The starting design is a helical minibinder of 83 residues, set against a DUF985 domain-containing protein from Micrococcales.

Target: MRTAEQIIAELKMKPIPGEGAWFVEGPRTQELSSILVLLTSAADGFSAMHQLEIDEGWQWLEGAPAALLRLKESPRRNHGTLTLLSAQRRQMLVRRGVWQGAATMGDWTLLSCWCSPAYRPQHFTLGERDDLTGKFPEYAAEIAALTRP

Starting design: DEEEKEELKDLLEEFKKRYSKEELIEILKVFYELGYSSPSDLGEESFEKFKKRLPGVTNRREWYIIVIIIRVLLEAIEELFSR

In silico complex, binder last:
Amino acid sequence: MRTAEQIIAELKMKPIPGEGAWFVEGPRTQELSSILVLLTSAADGFSAMHQLEIDEGWQWLEGAPAALLRLKESPRRNHGTLTLLSAQRRQMLVRRGVWQGAATMGDWTLLSCWCSPAYRPQHFTLGERDDLTGKFPEYAAEIAALTRP
Amino acid sequence: DEEEKEELKDLLEEFKKRYSKEELIEILKVFYELGYSSPSDLGEESFEKFKKRLPGVTNRREWYIIVIIIRVLLEAIEELFSR
């Protein structure tokens, strides 16, 4: 089995600014964009809580399962959902405006992520720990784990 | 709700692969010994307390997994008593 370091080198992956974890650009048009993402067990290897103004699909490709947290603001009640992405559940859609973060269950998880419309940096908002905890107090521990000071 | 139940089942099945029954019981034991009664009671300060008690908790990723285990197990127990 390949190490995270070998995969990063093979795919020429770069750190994701703010979010953490590693990425490399994939196909892109005006309507769609994609990246490969590698979550790792290192301190900089998780996908910190963030929100996009566009829809993002996550697709598990290889490695350990990844545990994805979604936190959704709603007029009725803010709530959270935990999803395991794995060989048995490979795909999920995170709708725009939903806070998302993820960590691998093992040494690494390789994913494909697709955005529609195509991703631009202005679509991205990094979650702030205190702000998210205020909105989602039930998930304070997960938020603390999936945010950086 | 039905999708959420399937998602919870997936997590529980994964934990059964990764952890022995004794390890899962120890995690809950530590949770209660530290004075918690709900996963919502956990917060930023909880990480350091668990780190001292559970040798497998050394970084934020491992902590995230421990928190998920606690939430999933307690939710399963709560489901049992809702019937």

The binder's first helix lies across the target's Leu82, Leu84 and Met105, with acidic side chains reaching target Arg70 and Arg89. Its fourth helix rests against the target's alanine-rich stretch from Glu138 to Leu146. All structures and effects here come from prediction, not measurement, and real binding may differ. Each mutant is made from the best design so far, called the template.

## Mutant 1: positions 42 and 71

Q: Binder Leu42, in a loop, grazes target Ala140 and Ala141. Binder Arg71, on the fourth helix, forms a salt bridge with target Glu142, hydrogen-bonds to the Glu138 backbone and packs against Tyr139. Is binding lower or higher after Leu42 to Arg and Arg71 to Val?

A: Much lower, by prediction. The mutant has no reliable placement on the target. Valine cannot supply arginine's charge or reach, but either edit could be responsible.

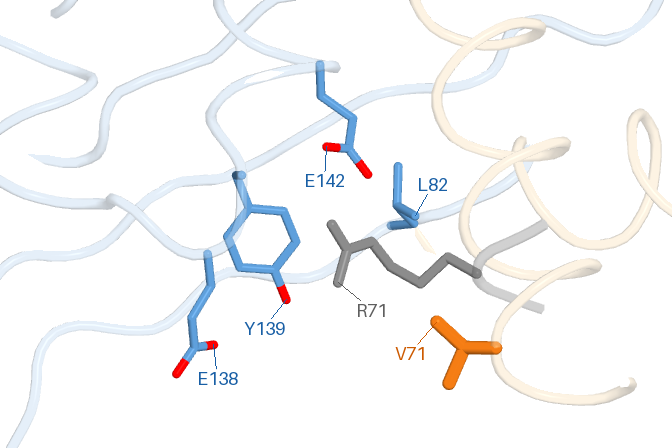
Arg71 to Val laid onto the template's pose, with the old side chain gray, the new one orange and target Leu82, Glu138, Tyr139 and Glu142 blue. Only one of the repeated predictions is pictured each time, with dashes for its possible hydrogen bonds; the text follows the consensus of the predictions, so the two can differ.

## Mutant 2: positions 6, 10 and 63

Q: Binder Glu6 brushes target Arg89, while binder Asp10 pairs with that arginine and touches target Leu84. Binder Trp63 covers target Ala145. With Glu6 to Pro, Asp10 to Asn and Trp63 to Lys, would binding remain the same?

A: No, it is expected to decrease. Binder Asn10 loses the salt bridge, though Lys63 still meets target Ala145. Proline may also strain the first helix, so the cause stays open.

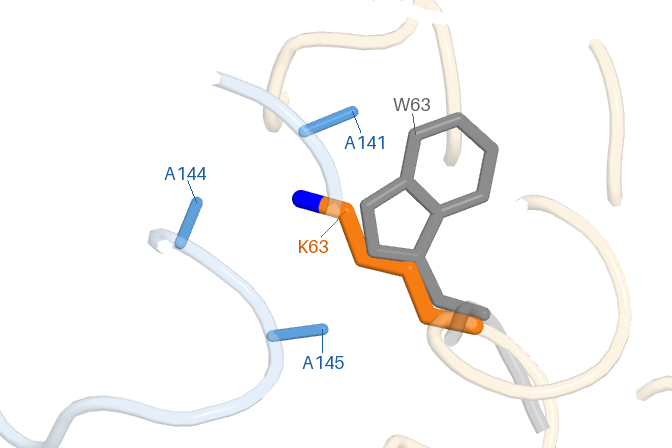
Trp63 to Lys beside target Ala141, Ala144 and Ala145.

## Mutant 3: positions 14, 18 and 60

Q: Binder Glu14 rests on target Pro65 and Leu84, and binder Arg18 on target Met105, bonding to its backbone. Binder Arg60 contacts target Ala144 and Ala145, near Arg129. Would Glu14 to Gln, Arg18 to Lys and Arg60 to Lys bind more weakly than the template, or more strongly?

A: Far more weakly, the prediction says. Binder Gln14 leaves target Leu84, Lys18 stops packing against target Met105, and Lys60 moves its backbone bond from target Ala144 to Thr147. The lost packing may matter, though these modest shifts hardly explain so large a drop.

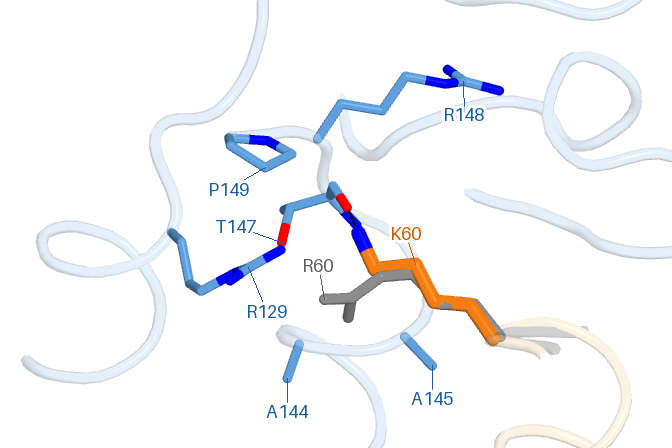
Arg60 to Lys among target Arg129, Ala144, Ala145 and Thr147.

## Mutant 4: position 7

Q: Consider Glu7 to Asp on the binder's first helix, where glutamate pairs with target Arg70 and hydrogen-bonds to Thr83. Does it raise, lower or preserve binding?

A: It raises predicted binding, and Asp7 joins the template. The aspartate keeps the bond to target Thr83, adds packing against Leu82 and switches its salt bridge to Arg89, while binder Glu3 takes over target Arg70. The shorter side chain seems to fit this strand more snugly.

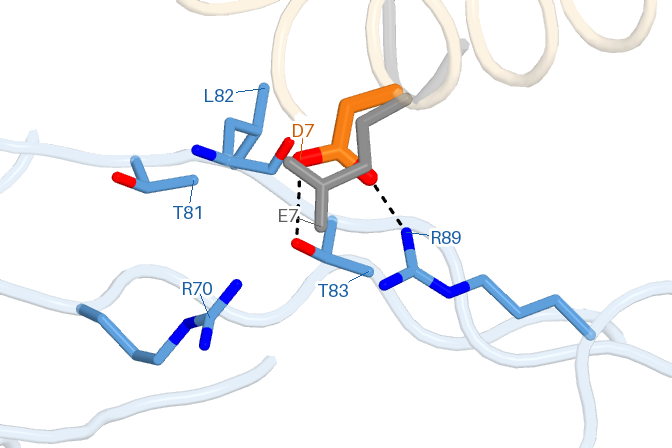
Glu7 to Asp with target Arg70, Leu82, Thr83 and Arg89.

## Mutant 5: position 14

Q: Binder Glu14 lies against target Pro65 and Leu84. Is binding lower or higher after Glu14 to Val?

A: Lower, as modelled. Valine only skims those residues and target Met105, and binder Asp7 loses its bond to target Thr83. Although the patch is hydrophobic, a short, branched side chain probably covers it less well than glutamate's longer stem.

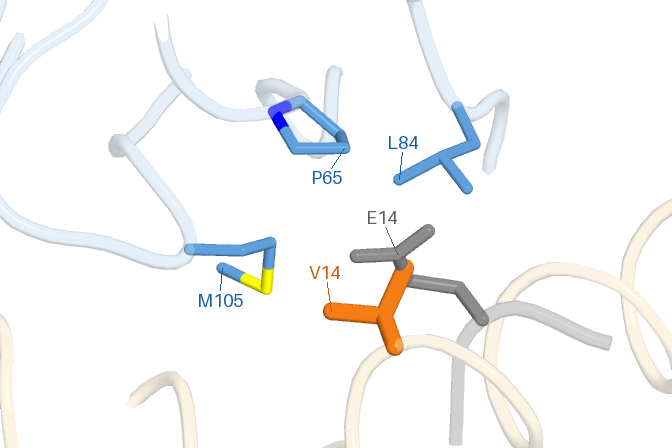
Glu14 to Val near target Pro65, Leu84 and Met105.

## Mutant 6: positions 11 and 40

Q: Binder Leu11 touches target Leu82 and Leu84, and binder Ser40, in a loop, touches target Glu138. If Leu11 to Ala and Ser40 to Ala were the only differences, would binding remain the same?

A: Yes, the prediction is about level, and the template stays. Binder Ala11 retains target Leu84, and Ala40 retains target Glu138. A new hydrogen bond from binder Lys17 to target Gln88 may help offset the smaller side chains.

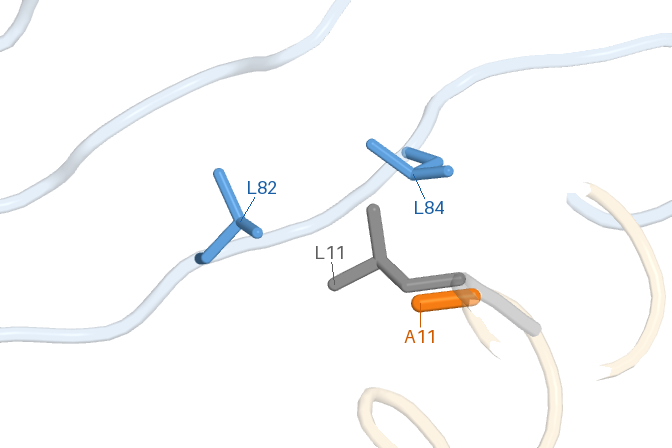
Leu11 to Ala facing target Leu82 and Leu84.

## Mutant 7: positions 3, 11 and 64

Q: Binder Glu3 pairs with target Arg70 and Arg89, and binder Leu11 meets target Leu82 and Leu84. Binder Tyr64 nestles among target Ala67, Ala103, Glu142, Ala145 and Leu146. Would Glu3 to Val, Leu11 to Ser and Tyr64 to Glu bind more weakly or more strongly?

A: Much more weakly, most likely, as no dependable complex is predicted. An acid in a largely hydrophobic pocket beside target Glu142 is a plausible cause, but the other edits also remove contacts.

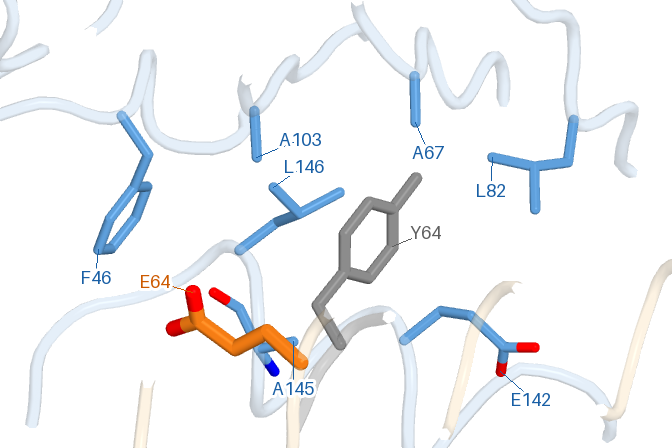
Tyr64 to Glu among target Ala67, Ala103, Glu142, Ala145 and Leu146.

## Mutant 8: positions 3 and 18

Q: Consider Glu3 to Lys and Arg18 to Glu, replacing the binder's partners for target Arg70 and Arg89 and for target Met105, respectively. Do they raise, lower or preserve binding?

A: They lower predicted binding sharply. Binder Lys3 puts positive charge near target Arg89, and binder Glu18 makes no lasting contact. Unlike arginine, glutamate cannot donate a hydrogen bond to a backbone carbonyl. Both reversals may contribute.

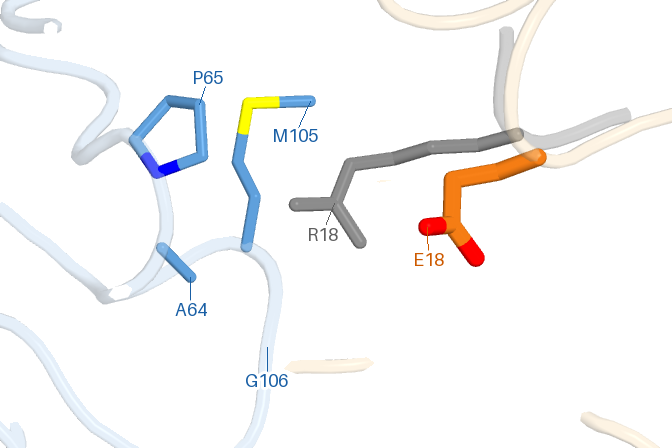
Arg18 to Glu near target Pro65, Met105 and Gly106.

## Mutant 9: positions 3, 18 and 40

Q: Binder Glu3 pairs with target Arg70 and Arg89, binder Arg18 holds target Met105, and binder Ser40 meets target Glu138. Is binding lower or higher after Glu3 to Gln, Arg18 to Gln and Ser40 to Pro?

A: Lower, in the prediction. Binder Gln3 forms no salt bridges, Gln18 keeps the backbone bond to target Met105 without the packing, and Pro40 still touches target Glu138. Glutamine appears to be only a partial substitute, though no edit is isolated.

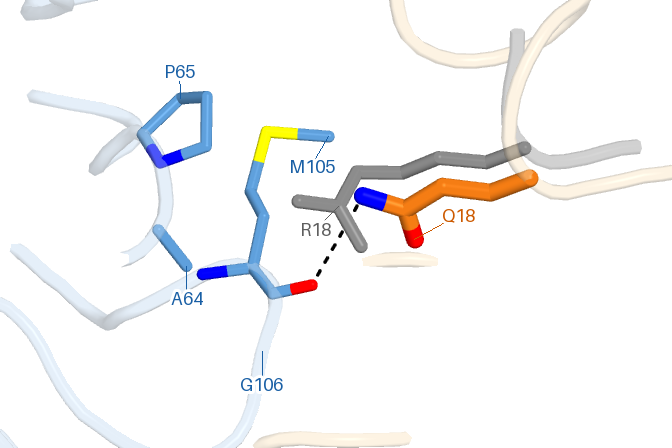
Arg18 to Gln beside target Pro65, Met105 and Gly106.

## Mutant 10: positions 3, 59 and 71

Q: Binder Glu3 pairs with target Arg70 and Arg89, binder Asn59 brushes target Ser41, and binder Arg71 pairs with target Glu142. With Glu3 to Pro, Asn59 to Glu and Arg71 to Glu, would binding hold steady?

A: No, a large decrease is expected. Binder Pro3 loses touch, Glu59 grazes target Ala43, and Asp7 slips off target Leu82 and Thr83. Binder Glu71 now faces the like charge of target Glu142, which probably adds to the loss.

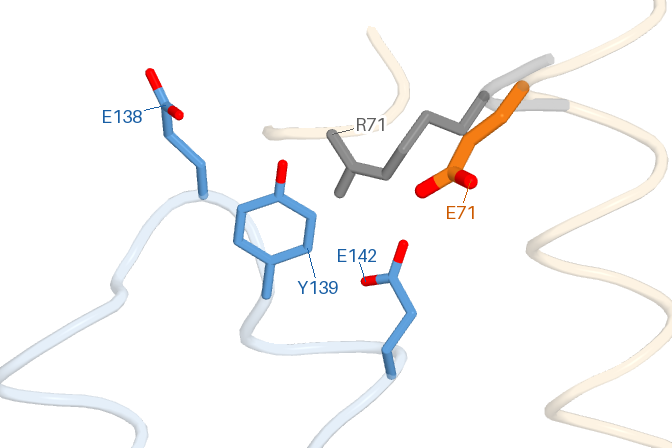
Arg71 to Glu with target Glu138, Tyr139 and Glu142.

## Mutant 11: positions 7 and 42

Q: Binder Asp7 engages target Leu82, Thr83 and Arg89, while binder Leu42 lightly touches target Ala140 and Ala141. Would Asp7 to Glu with Leu42 to Ser bind more weakly or more strongly?

A: Far more weakly, by prediction, with no trustworthy pose. The starting design docks with Glu7 and differs from this mutant only at position 42, which points to the serine. Leucine's faint target contacts do not explain the effect.

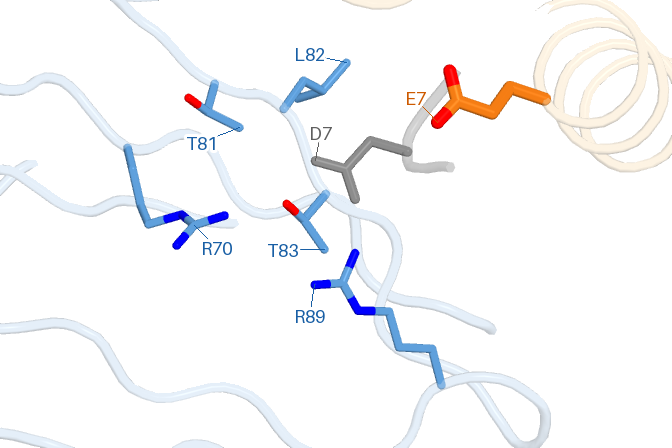
Asp7 to Glu laid onto the template's pose, near target Arg70, Leu82, Thr83 and Arg89.

## Mutant 12: position 42

Q: Consider Leu42 to Trp, enlarging the binder residue at the fringe of target Ala140 and Ala141. Does it raise, lower or preserve binding?

A: It greatly lowers modelled binding. Binder Trp42 packs against target Ala141, while binder Trp63 loses that contact. This exchange seems too small to be the whole story. Leucine may be just the size to support the binder's own shape here.

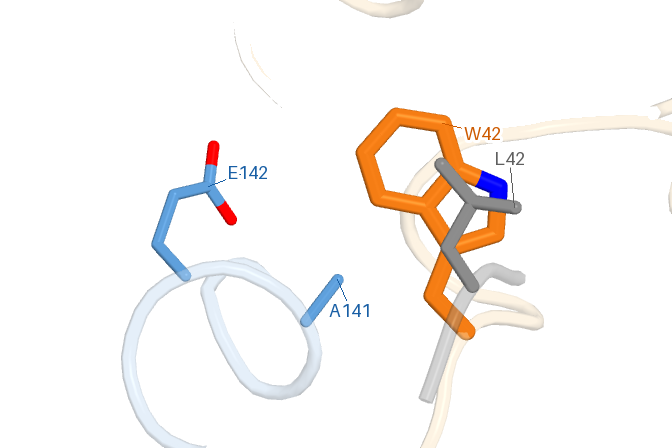
Leu42 to Trp beside target Ala141 and Glu142.

## Mutant 13: position 7

Q: Binder Asp7 touches target Leu82, bonds to Thr83 and forms a salt bridge with Arg89. Is binding lower or higher after Asp7 to Asn?

A: Neither; predicted binding is essentially the same, and Asp7 stays. Asparagine hydrogen-bonds to target Thr83, Arg89 and the Leu82 backbone. Since it matches aspartate, which beats glutamate, a short polar side chain seems to matter more than charge.

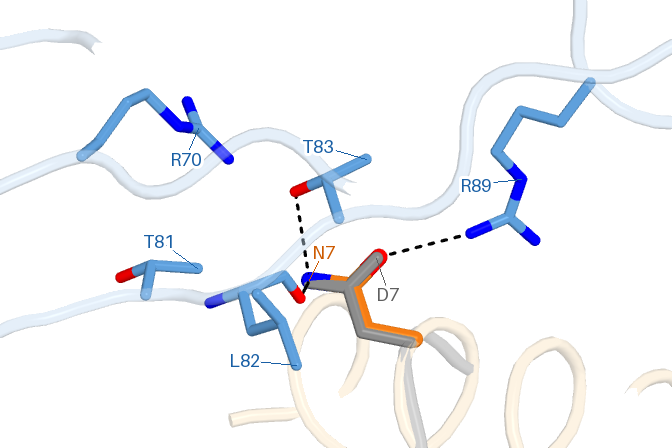
Asp7 to Asn with target Leu82, Thr83 and Arg89.

## Mutant 14: positions 42 and 71

Q: Binder Leu42 skims target Ala140 and Ala141, and binder Arg71 contacts target Glu138, Tyr139 and Glu142. With Leu42 to Tyr and Arg71 to Gln, would binding remain the same?

A: No, it is predicted to fall steeply, leaving the pose uncertain. Tyrosine may be too bulky, as tryptophan seems to be, and glutamine cannot form a salt bridge. Either could be enough.

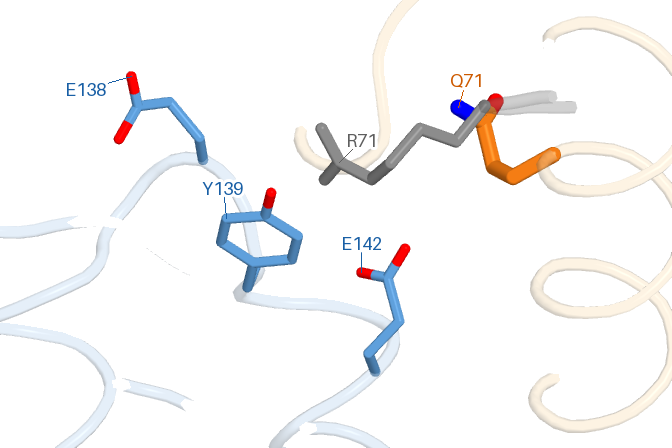
Arg71 to Gln near target Glu138, Tyr139 and Glu142.

## Mutant 15: positions 14 and 67

Q: Binder Glu14 rests on target Pro65 and Leu84, and binder Val67 on target Ala141 and Glu142. Would Glu14 to Ile with Val67 to Ile bind more weakly or more strongly?

A: More weakly, as computed. Binder Ile67 keeps valine's contacts, but Ile14 loses target Leu84, and binder Asp7 loses its bond to target Thr83. The resemblance to Glu14 to Val makes position 14 the likelier cause.

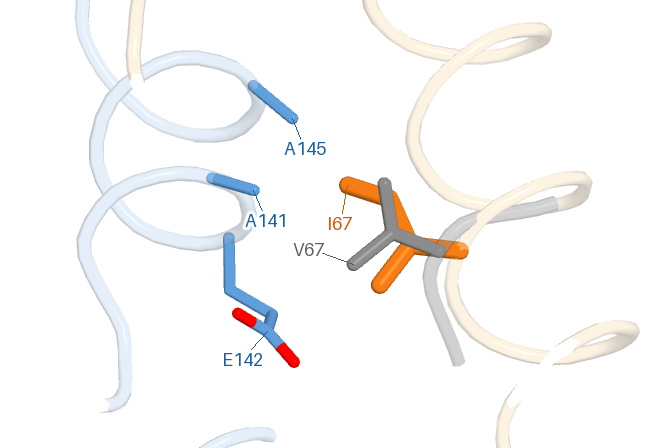
Val67 to Ile against target Ala141, Glu142 and Ala145.

## Mutant 16: positions 10, 11 and 65

Q: Binder Asp10 now only brushes target Leu84 and Arg89, binder Leu11 meets target Leu82 and Leu84, and binder Ile65 touches target Met105. Consider Asp10 to Leu, Leu11 to Gln and Ile65 to Phe. Do they raise, lower or preserve binding?

A: They roughly preserve predicted binding, so the template stands. Binder Leu10 stays peripheral, Gln11 bonds to the target's Leu82 backbone, and Phe65 spreads onto target Ala67, Ala103 and Thr104. Binder Asp7 loses packing and Arg18 its backbone bond, so gains and losses may cancel.

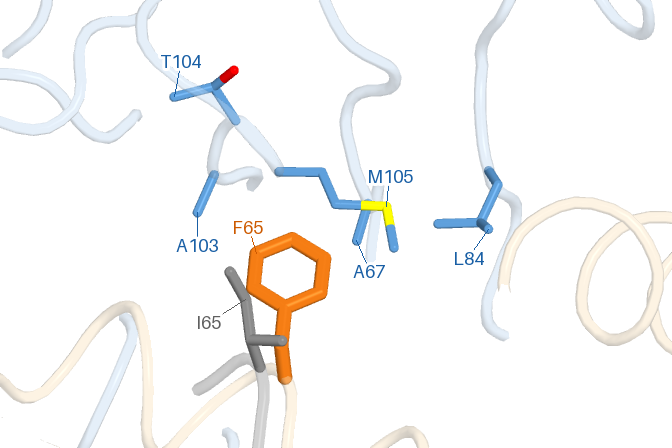
Ile65 to Phe over target Ala67, Ala103, Thr104 and Met105.

## Mutant 17: positions 60 and 64

Q: Binder Arg60 bonds to the target's Ala144 backbone near Arg129. Binder Tyr64 bonds to the target's Ala67 backbone from the pocket lined by Ala103 and Leu146. Is binding lower or higher after Arg60 to Lys and Tyr64 to Phe?

A: Higher, by prediction, and both edits enter the template. Binder Lys60 keeps its predecessor's bond, adds one to target Thr147 and packs against target Phe46 and Ala145. Binder Phe64 fills the pocket without a hydrogen bond, suggesting that the ring is what counts. The credit cannot be divided.

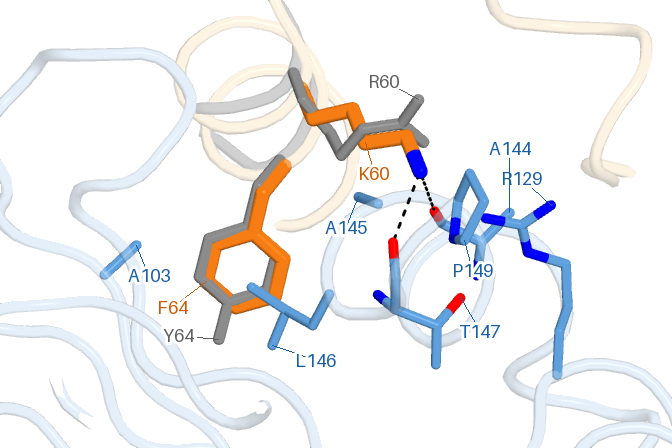
Tyr64 to Phe and Arg60 to Lys with target Ala103, Arg129, Ala144, Ala145, Leu146 and Thr147.

## Mutant 18: positions 1, 6 and 63

Q: Binder Asp1 and Glu6 have no lasting target contacts, and binder Trp63 touches target Ala145. With Asp1 to Ser, Glu6 to Arg and Trp63 to Phe, would binding remain the same?

A: No, it is expected to increase, and all three edits are kept. Binder Ser1 stays free, Arg6 packs against target Arg89 despite their like charges, and Phe63 covers target Ala141 and Ala145. The smaller ring may suit these alanines, though it is not tested alone.

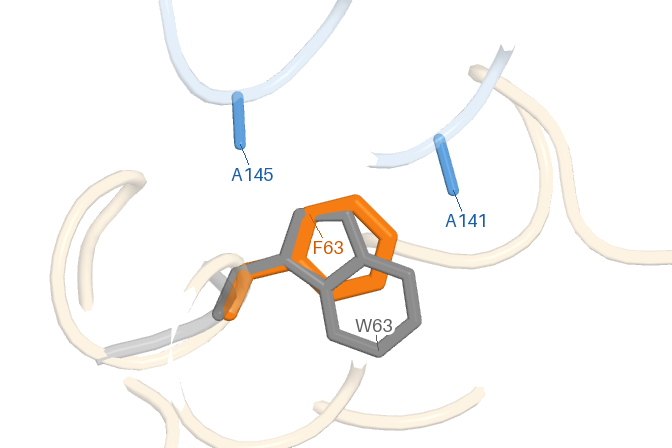
Trp63 to Phe against target Ala141 and Ala145.

## Mutant 19: position 71

Q: Binder Arg71 bonds to the target's Glu138 backbone, lies against Tyr139 and pairs with Glu142. Would the Arg71 to Leu mutant bind more weakly than the template, or more strongly?

A: Far more weakly, most likely, since the prediction finds no convincing pose. This edit isolates the arginine. Leucine offers neither charge nor a hydrogen bond donor, which this acidic patch apparently needs, consistent with the valine, glutamate and glutamine mutants.

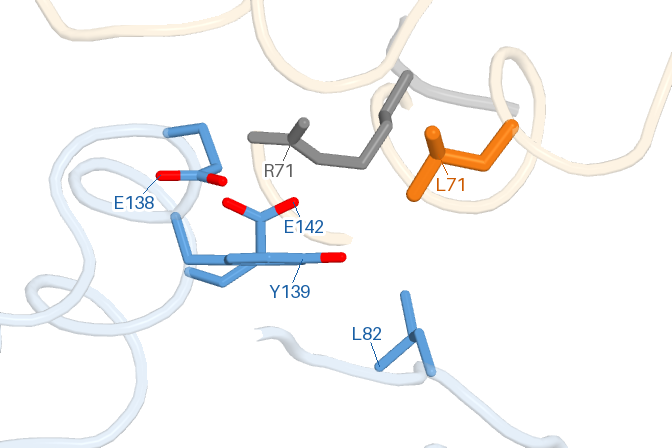
Arg71 to Leu near target Leu82, Glu138, Tyr139 and Glu142.

## The final design and what the target wants

The best design is mutant 18, carrying Asp1 to Ser, Glu6 to Arg, Glu7 to Asp, Arg60 to Lys, Trp63 to Phe and Tyr64 to Phe. Its interface is confidently modelled, and its predicted binding is far better than the starting design's.

Final design: SEEEKRDLKDLLEEFKKRYSKEELIEILKVFYELGYSSPSDLGEESFEKFKKRLPGVTNKREFFIIVIIIRVLLEAIEELFSR

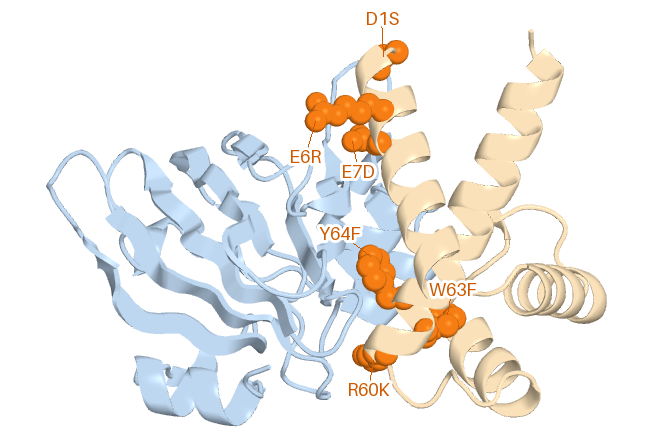
The final complex, with the target pale blue, the binder pale orange and side chains that differ from the start as orange spheres.

On the binder's fourth helix, the predictions favor Arg71 facing target Glu138 and Glu142, and an aromatic ring at position 64 in the pocket around target Ala103 and Leu146. Binder Phe63 over the target's alanines and Lys60 reaching the backbone near target Thr147 also appear favorable, though each arrives with other edits.

On the first helix, they favor a short polar residue, Asp or Asn, at position 7 beside target Thr83 and Arg89, and Glu14 across target Pro65 and Leu84. Binder Glu3 near the target's arginines and Arg18 on target Met105 look worth keeping, on evidence from combined edits. Binder positions 10, 11, 40 and 65 seem more tolerant.

The predictions argue against removing the positive charge at binder position 71, putting branched side chains at 14 and, less certainly, placing an acid at 64. They also favor leaving binder Leu42 alone: it scarcely meets the target, yet every mutant that replaces it, with a smaller or larger residue, is predicted to bind far more weakly.